The target was the sulfur carrier subunit of molybdopterin synthase from Archaea, possibly represented here by a single domain. Its site was a largely acidic surface made of two helical stretches, a strand and their connecting loops. The binder was an antibody Fv.

Target sequence: MPLNSVLMQVKVLAFGPLAEEMGGREHIVEVPPSTSIRFLLEELGVDGWISQGLVISVNGEKVDGDEPLSEGDEVALLPPVSGG

Starting design: VH: EVQLVESGGGLVQPGGSLRLSCAASGFTFSVSNMNWVRQAPGKGLEWVGEIRSKGNGGTTHYAESVKGRFTISRDDSKNSLYLQMNSLKTEDTAVYYCARLLPVGSTTTDEEDNVSPWGQGTTVTVSS VL: DIVMTQTPLSLSVTPGQPASISCKSSQSLLGFIQITYLNWVLQKPGQSPQRLIYEVSNRDSGVPDRFSGSGSGTDFTLKISRVEAEDVGVYYCMQTYELPTFGQGTKLEIK

Co-folded model of the target and the binder:
């Protein structure tokens, strides 16, 4: 990892079954600059949802897992709905 | 009531096989990652393996000491977790627990979501 | 595997007195998201294990406030400010940074 003299705070919002799987709906974490959403999900242990159709939103906009995070980002994790 | 109830333990000879079951109730089993942990007589706790929820890819992971011999599976329709143990060795003698281990907790979690239950255990004895 | 080393392995305490248990990990348990994956688990006599503390210092629901966890990196401590009879059992530290491993356990007894 690069030198982390400045960490970024991000908020992860887990919806539906993810809230139960992650032990809660809200997780406030600190990450190095340019941390990708995929790395964040891998550390949180929920990256397996990506191949199952997980929708990832940052500050209300749908993104893919390769998007780098920024200070103050709100990352919403929306598991697929049945039939949708 | 959150409950995990293991069954299927018994006496088996080295090289034998045994299948353990864990019945879950009081929480949403189908979205939970589930674990097996064992405790040899007079010894401490040892993690055996994990199965992730189907939504989280359904993957399994094992301790090196059991890899290739033990297989974890789940049946979400029966709220049940299984441990198939093959090629048993005397060092596999232990009480086997199923458990929900949570690697992270929420900063604003409801108590129900942040529950990490263990079952009562079932005893496996591998002896000639 | 991450080796978890507890000291002492046995502790005999007069009721009302404090107790302190050390846990050291063979590598840092600090994840890049700044979560430290250290838990404390209690196994009371004749019972199954139960989690007491997660993420170093967060008490589970129903755990009395006389229990406190502290530490960072590789060095962690569980303290009981005033030991009571129901606190007897074996205390384990457990890491979930990678594949879970446990300390050897610390048996707490009442004098």
């Amino acid at each position: 990892m690069p030198l982390n003299s400045v960490l970024m705070q991000v908020k992860v919002l887990a919806f539906g079954p993810l809230a139960e799987e992650m032990g809660g709906r809200e997780h406030i974490v600190e990450v190095p600059p340019s941390t990708s959403i995929r790395f964040l999900l891998e550390e949180l242990g929920v990256d397996g949802w990506i191949s199952q159709g997980l929708v990832i939103s940052v500050n209300g906009e749908k993104v893919d897992g390769d998007e780098p995070l920024s200070e103050g980002d709100e990352v919403a994790l929306l598991p697929p709905v049945s039939g949708g | 009531e959150v409950q995990l109830v293991e069954s299927g333990g018994g006496l088996v000879q080295p090289g034998g096989s045994l299948r353990l079951s864990c019945a879950a109730s009081g929480f949403t089993f189908s979205v939970s990652n589930m674990n097996w942990v064992r405790q040899a007589p007079g010894k401490g706790l040892e993690w055996v393996g994990e199965i992730r929820s189907k939504g989280n890819g359904g993957t399994t992971h094992y301790a090196e000491s059991v890899k290739g011999r033990f297989t974890i599976s789940r049946d979400d329709s029966k709220n049940s977790l299984y441990l198939q143990m093959n090629s048993l060795k005397t060092e596999d003698t232990a009480v086997y627990y199923c458990a929900r281990l949570l690697p992270v907790g929420s900063t604003t979690t409801d108590e129900e979501d942040n529950v990490s239950p263990w079952g009562q255990g079932t005893t496996v004895t591998v002896s000639s | 595997d991450i080796v978890m080393t507890q000291t002492p392995l046995s502790l005999s305490v007069t009721p009302g007195q404090p107790a302190s248990i050390s846990c050291k990990s063979s590598q840092s348990l600090l994840g890049f998201i700044q979560i430290t994956y250290l838990n404390w688990v209690l196994q009371k006599p004749g019972q199954s294990p139960q989690r007491l503390i997660y993420e170093v210092s967060n008490r589970d629901s129903g755990v009395p406030d006389r229990f406190s966890g502290s530490g960072s990196g590789t060095d962690f401590t569980l303290k009981i400010s005033r030991v009571e009879a129901e606190d007897v059992g074996v205390y384990y530290c457990m890491q979930t940074y990678e594949l879970p491993t446990f300390g050897q356990g610390t048996k707490l007894e009442i004098k």

Nothing was measured in the laboratory: every structure and every outcome was a computed prediction. Numbering runs sequentially along each chain, not by an antibody scheme. Binder residues are labelled heavy or light, and unlabelled residues belong to the target. Each variant was built on and compared with the best design so far, called the template.

## Variant 1: heavy 107–109, light 31

The heavy edits were T to I at position 107, T to H at 108 and T to Q at 109, joined by light G to M at 31. In CDR-H3, heavy T107 had shared a backbone hydrogen bond with E26, heavy T108 had rested against E26, and heavy T109 had lacked a steady partner. Light G31 had grazed E43.

The modelled interface was plausibly far less stable. No reliable pose emerged, so the loss could not be traced to one edit.

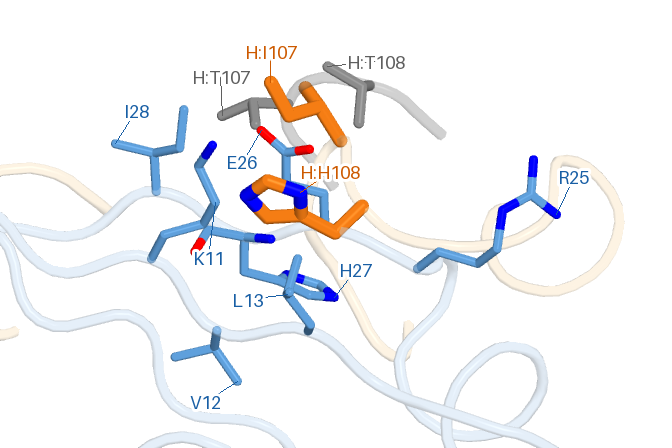
Heavy T to I at 107 and T to H at 108, overlaid on the template pose near R25, E26 and H27, with old side chains gray, new ones orange and target residues blue. Here and below, any dashes link polar atoms that lie close in one sampled model; only those that persist from model to model count as bonds in the text.

## Variant 2: heavy 56

The edit was N to L at heavy position 56, in CDR-H2. The asparagine had nestled among E21, V46 and W49, hydrogen bonding to E21 and the backbone of G45, G48 and W49.

This edit was predicted to disfavor complex formation strongly. No dependable pose was obtained, but leucine, although similar in size, lacks the amide that probably anchored this loop.

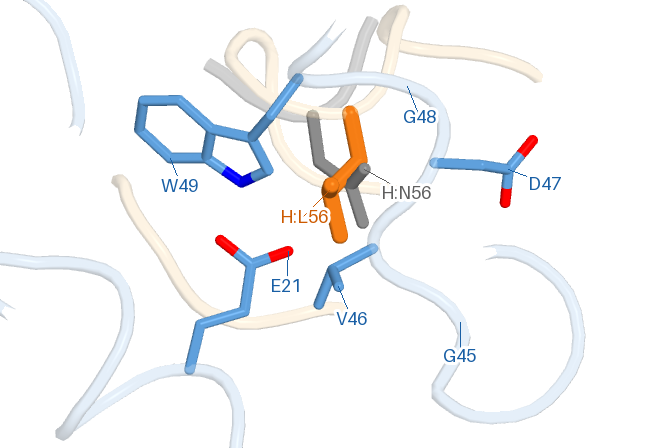
Heavy N to L at 56, overlaid on the template pose near E21, G45 and W49.

## Variant 3: heavy 106, 107, 114, light 31

Heavy S to N at position 106, T to Q at 107 and N to S at 114 accompanied light G to Q at 31. Heavy S106 had touched G24 and, like heavy T107, bonded to the E26 backbone. Heavy N114 had brushed G23, and light G31 had brushed E43.

With these edits made, the binder was expected to bind far worse. Its placement was uncertain, though longer side chains may have crowded the target strand.

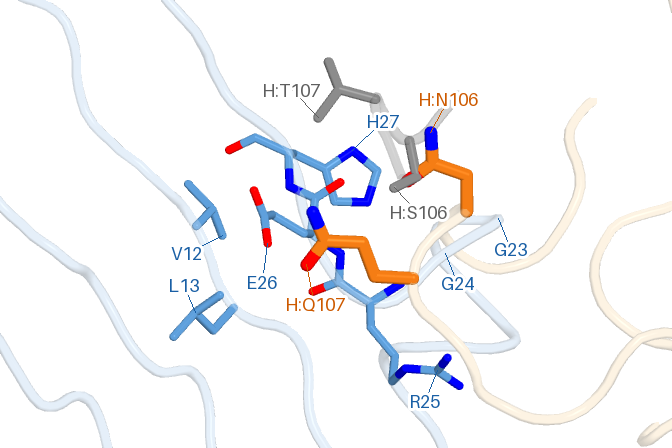
Heavy S to N at 106 and T to Q at 107, overlaid on the template pose near G24 and E26.

## Variant 4: heavy 103, 106, 109, 113

The heavy edits were P to K at position 103, S to G at 106, T to S at 109 and D to L at 113. Heavy P103 and heavy T109 had made no lasting contact, while heavy S106 had met G24 and E26. Heavy D113 had lain against G23 and G24, near the similarly charged E20.

Given these edits, the binder was predicted to bind far better, and this variant became the template. Heavy L113 covered A19, E20, G23, G24 and R25, and heavy G106 formed a backbone hydrogen bond with G23. Heavy K103 reached L44, and heavy V104 gained H27. Exchanging charge repulsion for nonpolar packing plausibly helped, although no edit was isolated here.

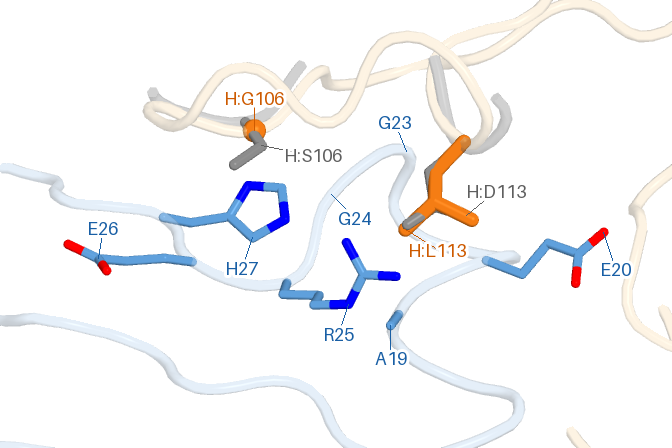
Heavy D to L at 113 and S to G at 106, beside E20, G23 and R25.

## Variant 5: heavy 55, 102, 103, light 35

Heavy G to D at position 55, L to Q at 102 and K to N at 103 came with light I to L at 35. Heavy L102 had contacted G23, and heavy K103 had contacted L44. Heavy G55 had only skimmed G48, W49 and Q52, as light I35 had V29.

Following these edits, predicted binding was greatly reduced. No trustworthy pose remained to explain this, though added negative charge may have suited the acidic site poorly.

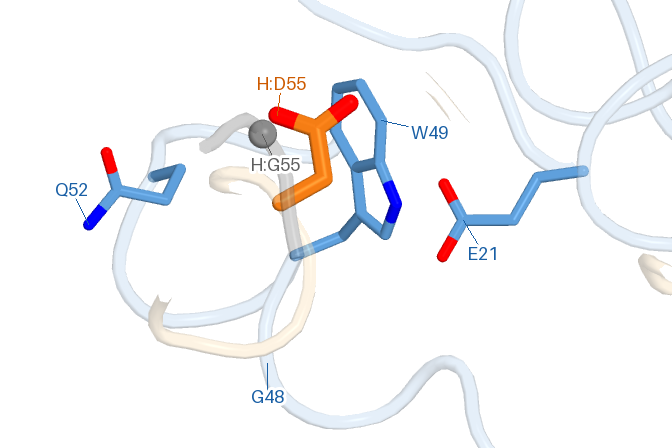
Heavy G to D at 55, overlaid on the template pose near E21, W49 and Q52.

## Variant 6: heavy 53, 56, 57, 113

The heavy edits were S to K at position 53, N to T at 56, G to K at 57 and L to H at 113. Heavy S53 had bonded to E21 beside the heavy N56 network, heavy G57 had grazed G48 and Q52, and heavy L113 had covered the patch around G23.

The computed interface was much less stable. Heavy K53 formed a salt bridge with E21 and heavy H113 kept most of the packing, but heavy T56 disengaged and heavy R52 lost D47. Losing the asparagine probably outweighed the new charge pair.

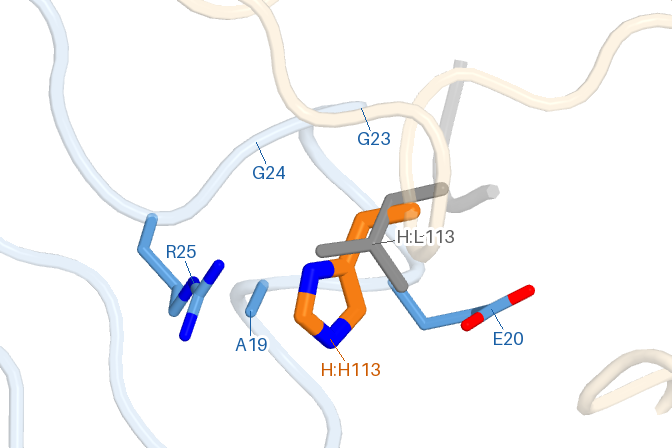
Heavy L to H at 113, beside A19, E20 and R25.

## Variant 7: heavy 53, 57, light 31, 37

Heavy S to N at position 53 and G to L at 57 joined light G to A at 31 and Y to Q at 37. Heavy S53 had hydrogen bonded to E21 and light Y37 to E43, whereas both glycines had been peripheral.

The combination was computed to disfavor complex formation strongly. Heavy N53 still bonded to E21, but light Q37 lost E43, and heavy N56 no longer lay against E21 or V46. Larger neighbours may have displaced that asparagine.

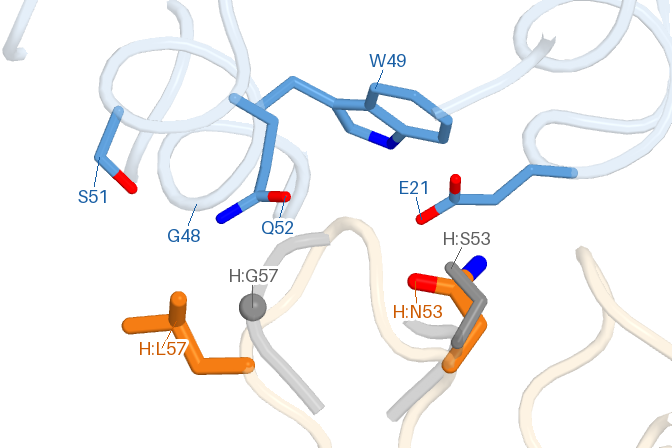
Heavy S to N at 53 and G to L at 57, near E21, G48 and Q52.

## Variant 8: heavy 56

N to F at heavy position 56 replaced the amide that had linked E21 to the backbone of G45, G48 and W49.

With this edit made, far worse binding was expected. The ring lay against G45, V46 and G48 without hydrogen bonds, and heavy V104 lost L44. As with leucine, hydrophobic bulk apparently could not replace a fitted polar group.

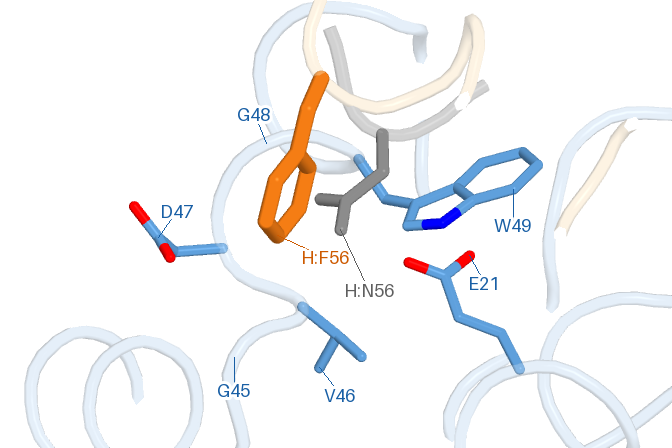
Heavy N to F at 56, beside G45, V46 and G48.

## Variant 9: heavy 52

The edit was R to Y at heavy position 52, where arginine had formed a salt bridge with D47.

Given tyrosine, the binder was predicted to bind about as well, and the template was kept. Heavy Y52 found no steady partner, suggesting that the bridge contributed little, as is common for charge pairs exposed to water.

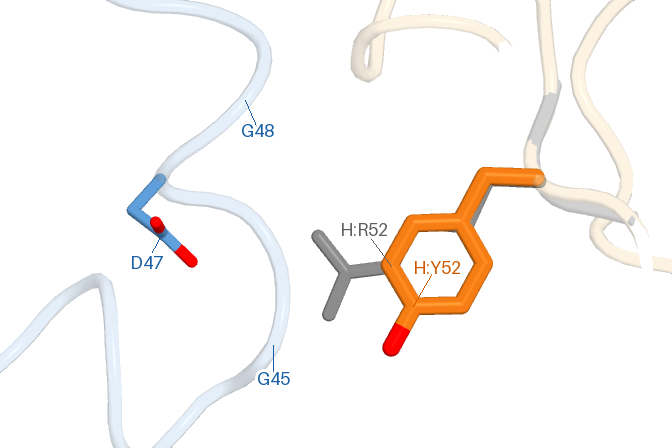
Heavy R to Y at 52, near G45, D47 and G48.

## Variant 10: heavy 31

V to S at heavy position 31 changed a CDR-H1 residue that had rested against P17 and E20.

Following this edit, predicted binding was enhanced, and the variant became the template. Serine kept both contacts, while heavy V104 lost H27 and heavy T107 lost a bond to the E26 backbone. A small polar residue may have suited the acidic surroundings, but the contacts did not explain the gain.

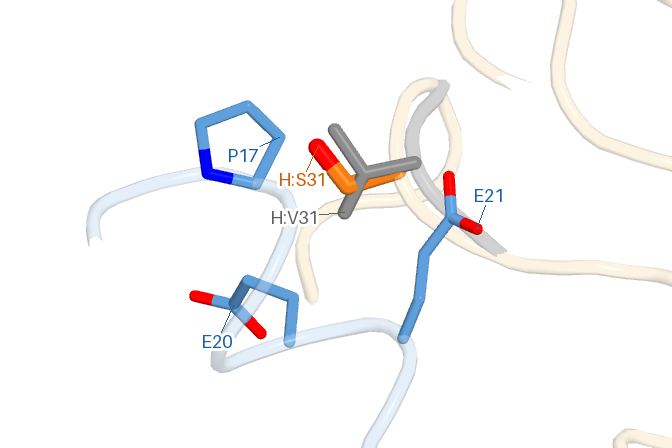
Heavy V to S at 31, beside P17, E20 and E21.

## Variant 11: heavy 106

G to S at heavy position 106 restored the starting residue where glycine had bonded to the G23 backbone.

The modelled interface was plausibly as stable as before, and glycine stayed. Serine kept that bond and added contacts with G24 and E26, while neighbouring backbone bonds to E26 and H27 disappeared. Glycine was therefore unlikely to account for the gain in variant 4.

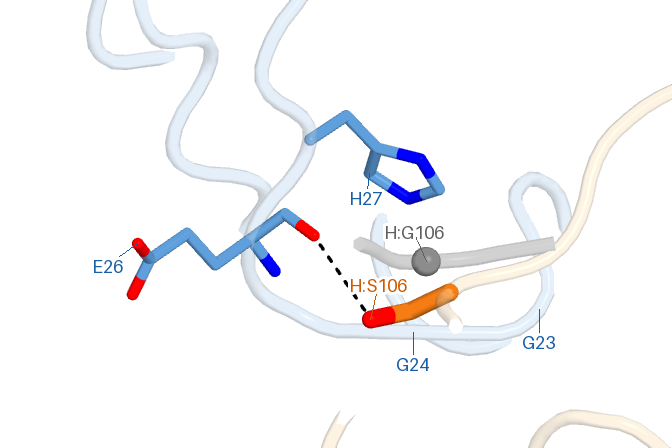
Heavy G to S at 106, beside G23, G24 and E26.

## Variant 12: heavy 28, 110, 112, light 37

Heavy T to D at position 28, D to E at 110 and E to A at 112 accompanied light Y to F at 37. Heavy T28 had hydrogen bonded to E20 and light Y37 to E43, and both original acids had formed salt bridges with R25.

These edits likely left predicted complex formation unaffected and were not retained. Heavy E110 held R25, heavy A112 released it, and light F37 scarcely reached E43. Heavy D28 brought like charge near E20, perhaps offset by a new salt bridge between heavy R100 and E20.

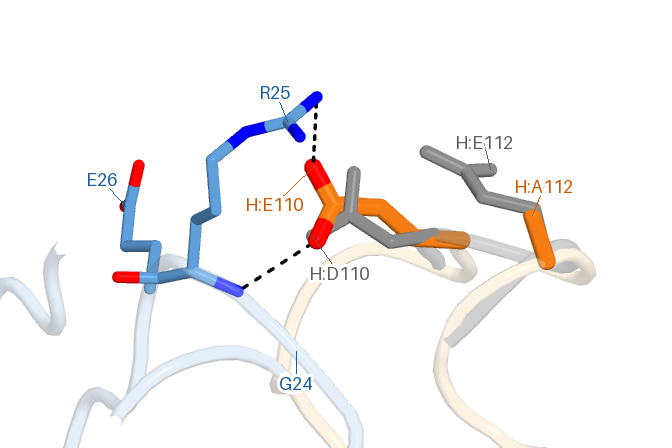
Heavy D to E at 110 and E to A at 112, near G24, R25 and E26.

## Variant 13: heavy 108

The edit was T to K at heavy position 108, which had leaned on E26.

With lysine in place, the binder was expected to bind about equally well, so the template stood. Heavy K108 made no lasting contact, and heavy T107 lost its hold on E26, H27 and I28. These strand contacts appeared dispensable in this template.

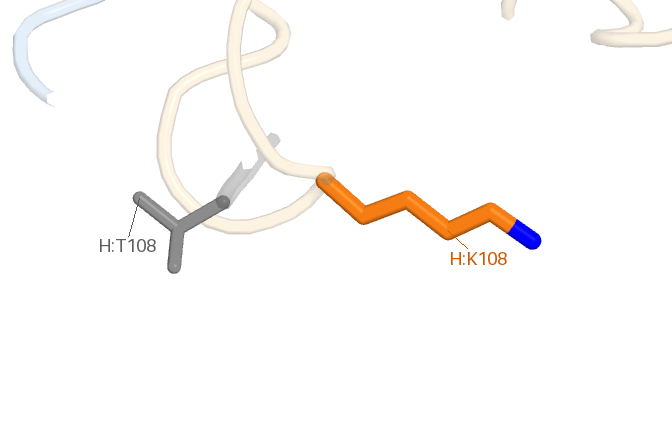
Heavy T to K at 108, with the template overlaid on the new pose and no target residue close enough to draw.

## Variant 14: light 34

Q to H at light position 34 altered a CDR-L1 residue lying against L7 and E30.

Given histidine, the binder was predicted to bind much as before, and glutamine stayed. Light H34 touched the same residues, so either polar side chain seemed to fit.

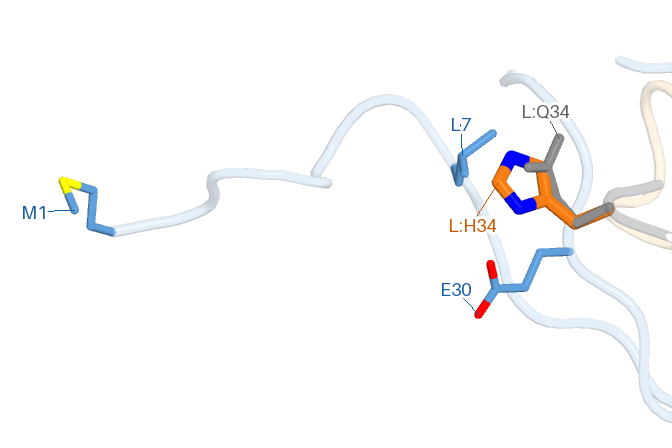
Light Q to H at 34, beside L7 and E30.

## Variant 15: heavy 113

The edit was L to W at heavy position 113, where leucine had covered A19, E20, G23, G24 and R25.

Following this edit, modelled binding was reduced. Tryptophan found no stable contact, heavy L102 lost G23, and packing against E20 and E21 loosened elsewhere. The indole was probably too large for this patch.

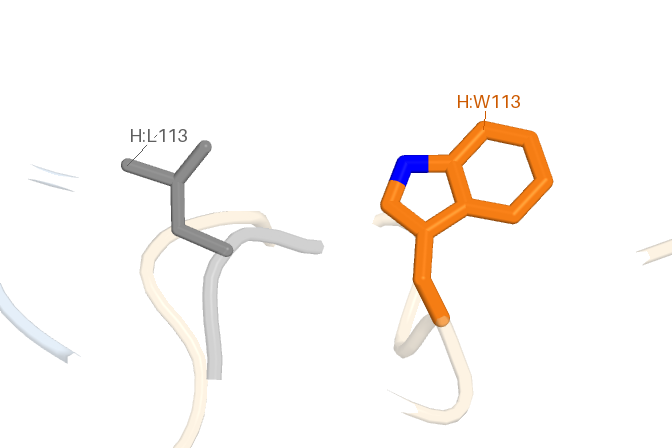
Heavy L to W at 113, with the template overlaid on the new pose and no target residue close enough to draw.

## Variant 16: heavy 52, 55, 107, 113

The heavy edits were R to K at position 52, G to A at 55, T to S at 107 and L to P at 113. The old residues had, respectively, paired with D47, skimmed the helix around W49, followed the strand from E26 to I28 and covered the G23 patch.

The predicted interface was plausibly less stable. Heavy A55 met W49, but heavy K52 lost D47, and heavy S107 and heavy P113 both disengaged. Since the bridge and strand contacts had seemed expendable, removing leucine was the likeliest cause.

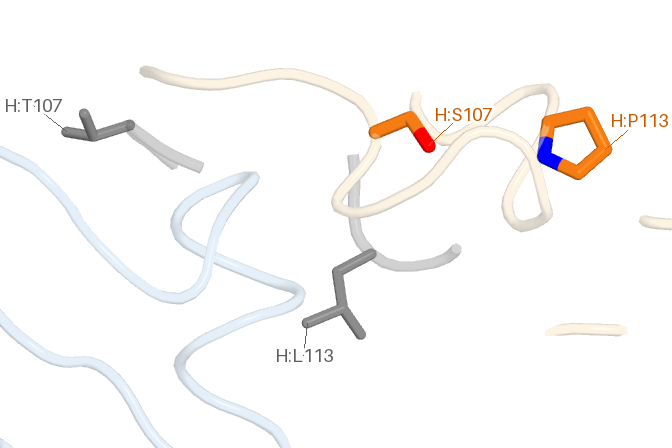
Heavy L to P at 113 and T to S at 107, with the template overlaid on the new pose and no target residue close enough to draw.

## Variant 17: heavy 57

G to N at heavy position 57 added a side chain where glycine had grazed G48 and Q52.

Computed complex formation was essentially unaffected, and the edit was not kept. Heavy N57 lay against G48 and hydrogen bonded to Q52, while CDR-H1 gained bonds to E21. These may only have repaid the cost of displacing water.

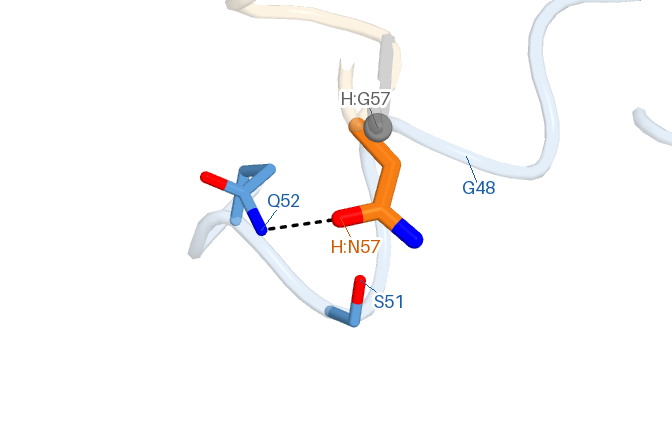
Heavy G to N at 57, beside G48, S51 and Q52.

## Variant 18: heavy 31, 55, 113, 114

The heavy edits were S to T at position 31, G to K at 55, L to F at 113 and N to Y at 114. Heavy S31 had touched P17 and E20, heavy G55 had skimmed W49, and heavy L113 had covered the G23 patch, which heavy N114 only brushed.

With these edits made, far worse binding was predicted. Heavy T31 and heavy K55 met W49, heavy F113 ceded G23 to heavy Y114, and several strand contacts disappeared. The combined bulk may have shifted the loops, although no single edit could be blamed.

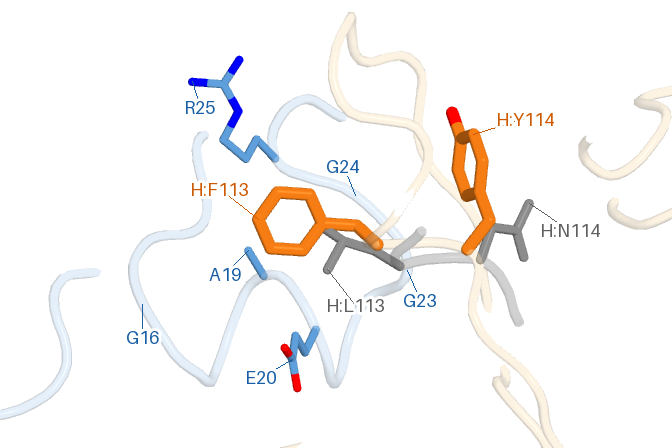
Heavy L to F at 113 and N to Y at 114, beside E20, G23 and R25.

## The final design and the target's preferences

Variant 10 was the best overall, with a confidently modelled interface and far better predicted binding than the start. It carried heavy V to S at position 31, P to K at 103, S to G at 106, T to S at 109 and D to L at 113.

Final sequence: VH: EVQLVESGGGLVQPGGSLRLSCAASGFTFSSSNMNWVRQAPGKGLEWVGEIRSKGNGGTTHYAESVKGRFTISRDDSKNSLYLQMNSLKTEDTAVYYCARLLKVGGTTSDEELNVSPWGQGTTVTVSS VL: DIVMTQTPLSLSVTPGQPASISCKSSQSLLGFIQITYLNWVLQKPGQSPQRLIYEVSNRDSGVPDRFSGSGSGTDFTLKISRVEAEDVGVYYCMQTYELPTFGQGTKLEIK

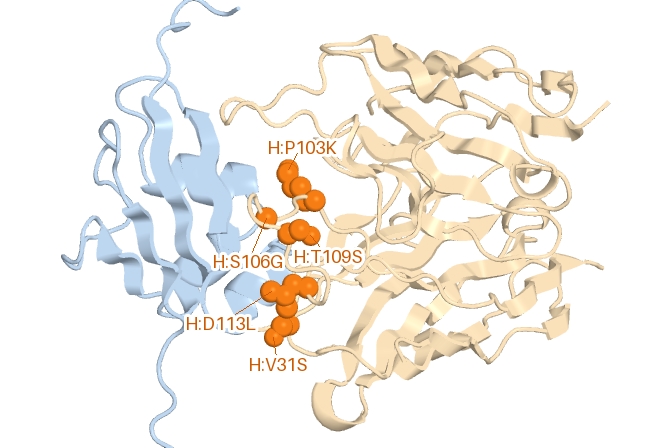
The final complex, with the target pale blue, the binder pale orange and side chains that differ from the start as orange spheres.

The predictions most clearly favored asparagine at heavy 56, linking E21 to the backbone around G48, and a medium-sized aliphatic residue, leucine, at heavy 113. They also preferred serine to valine at heavy 31. Heavy V104, light F32 and light I33 supplied nonpolar packing around E43 and L44, and an acid at heavy 110 paired with R25, although the need for these was never tested.

Heavy 52, 57, 106 and 108 and light 34 each tolerated a single edit without benefit. The predictions argued against hydrophobic replacements at heavy 56 and tryptophan at heavy 113. Less directly, they also disfavored an acid, proline or other rings at heavy 113, and enlarging several closely fitted loop residues at once.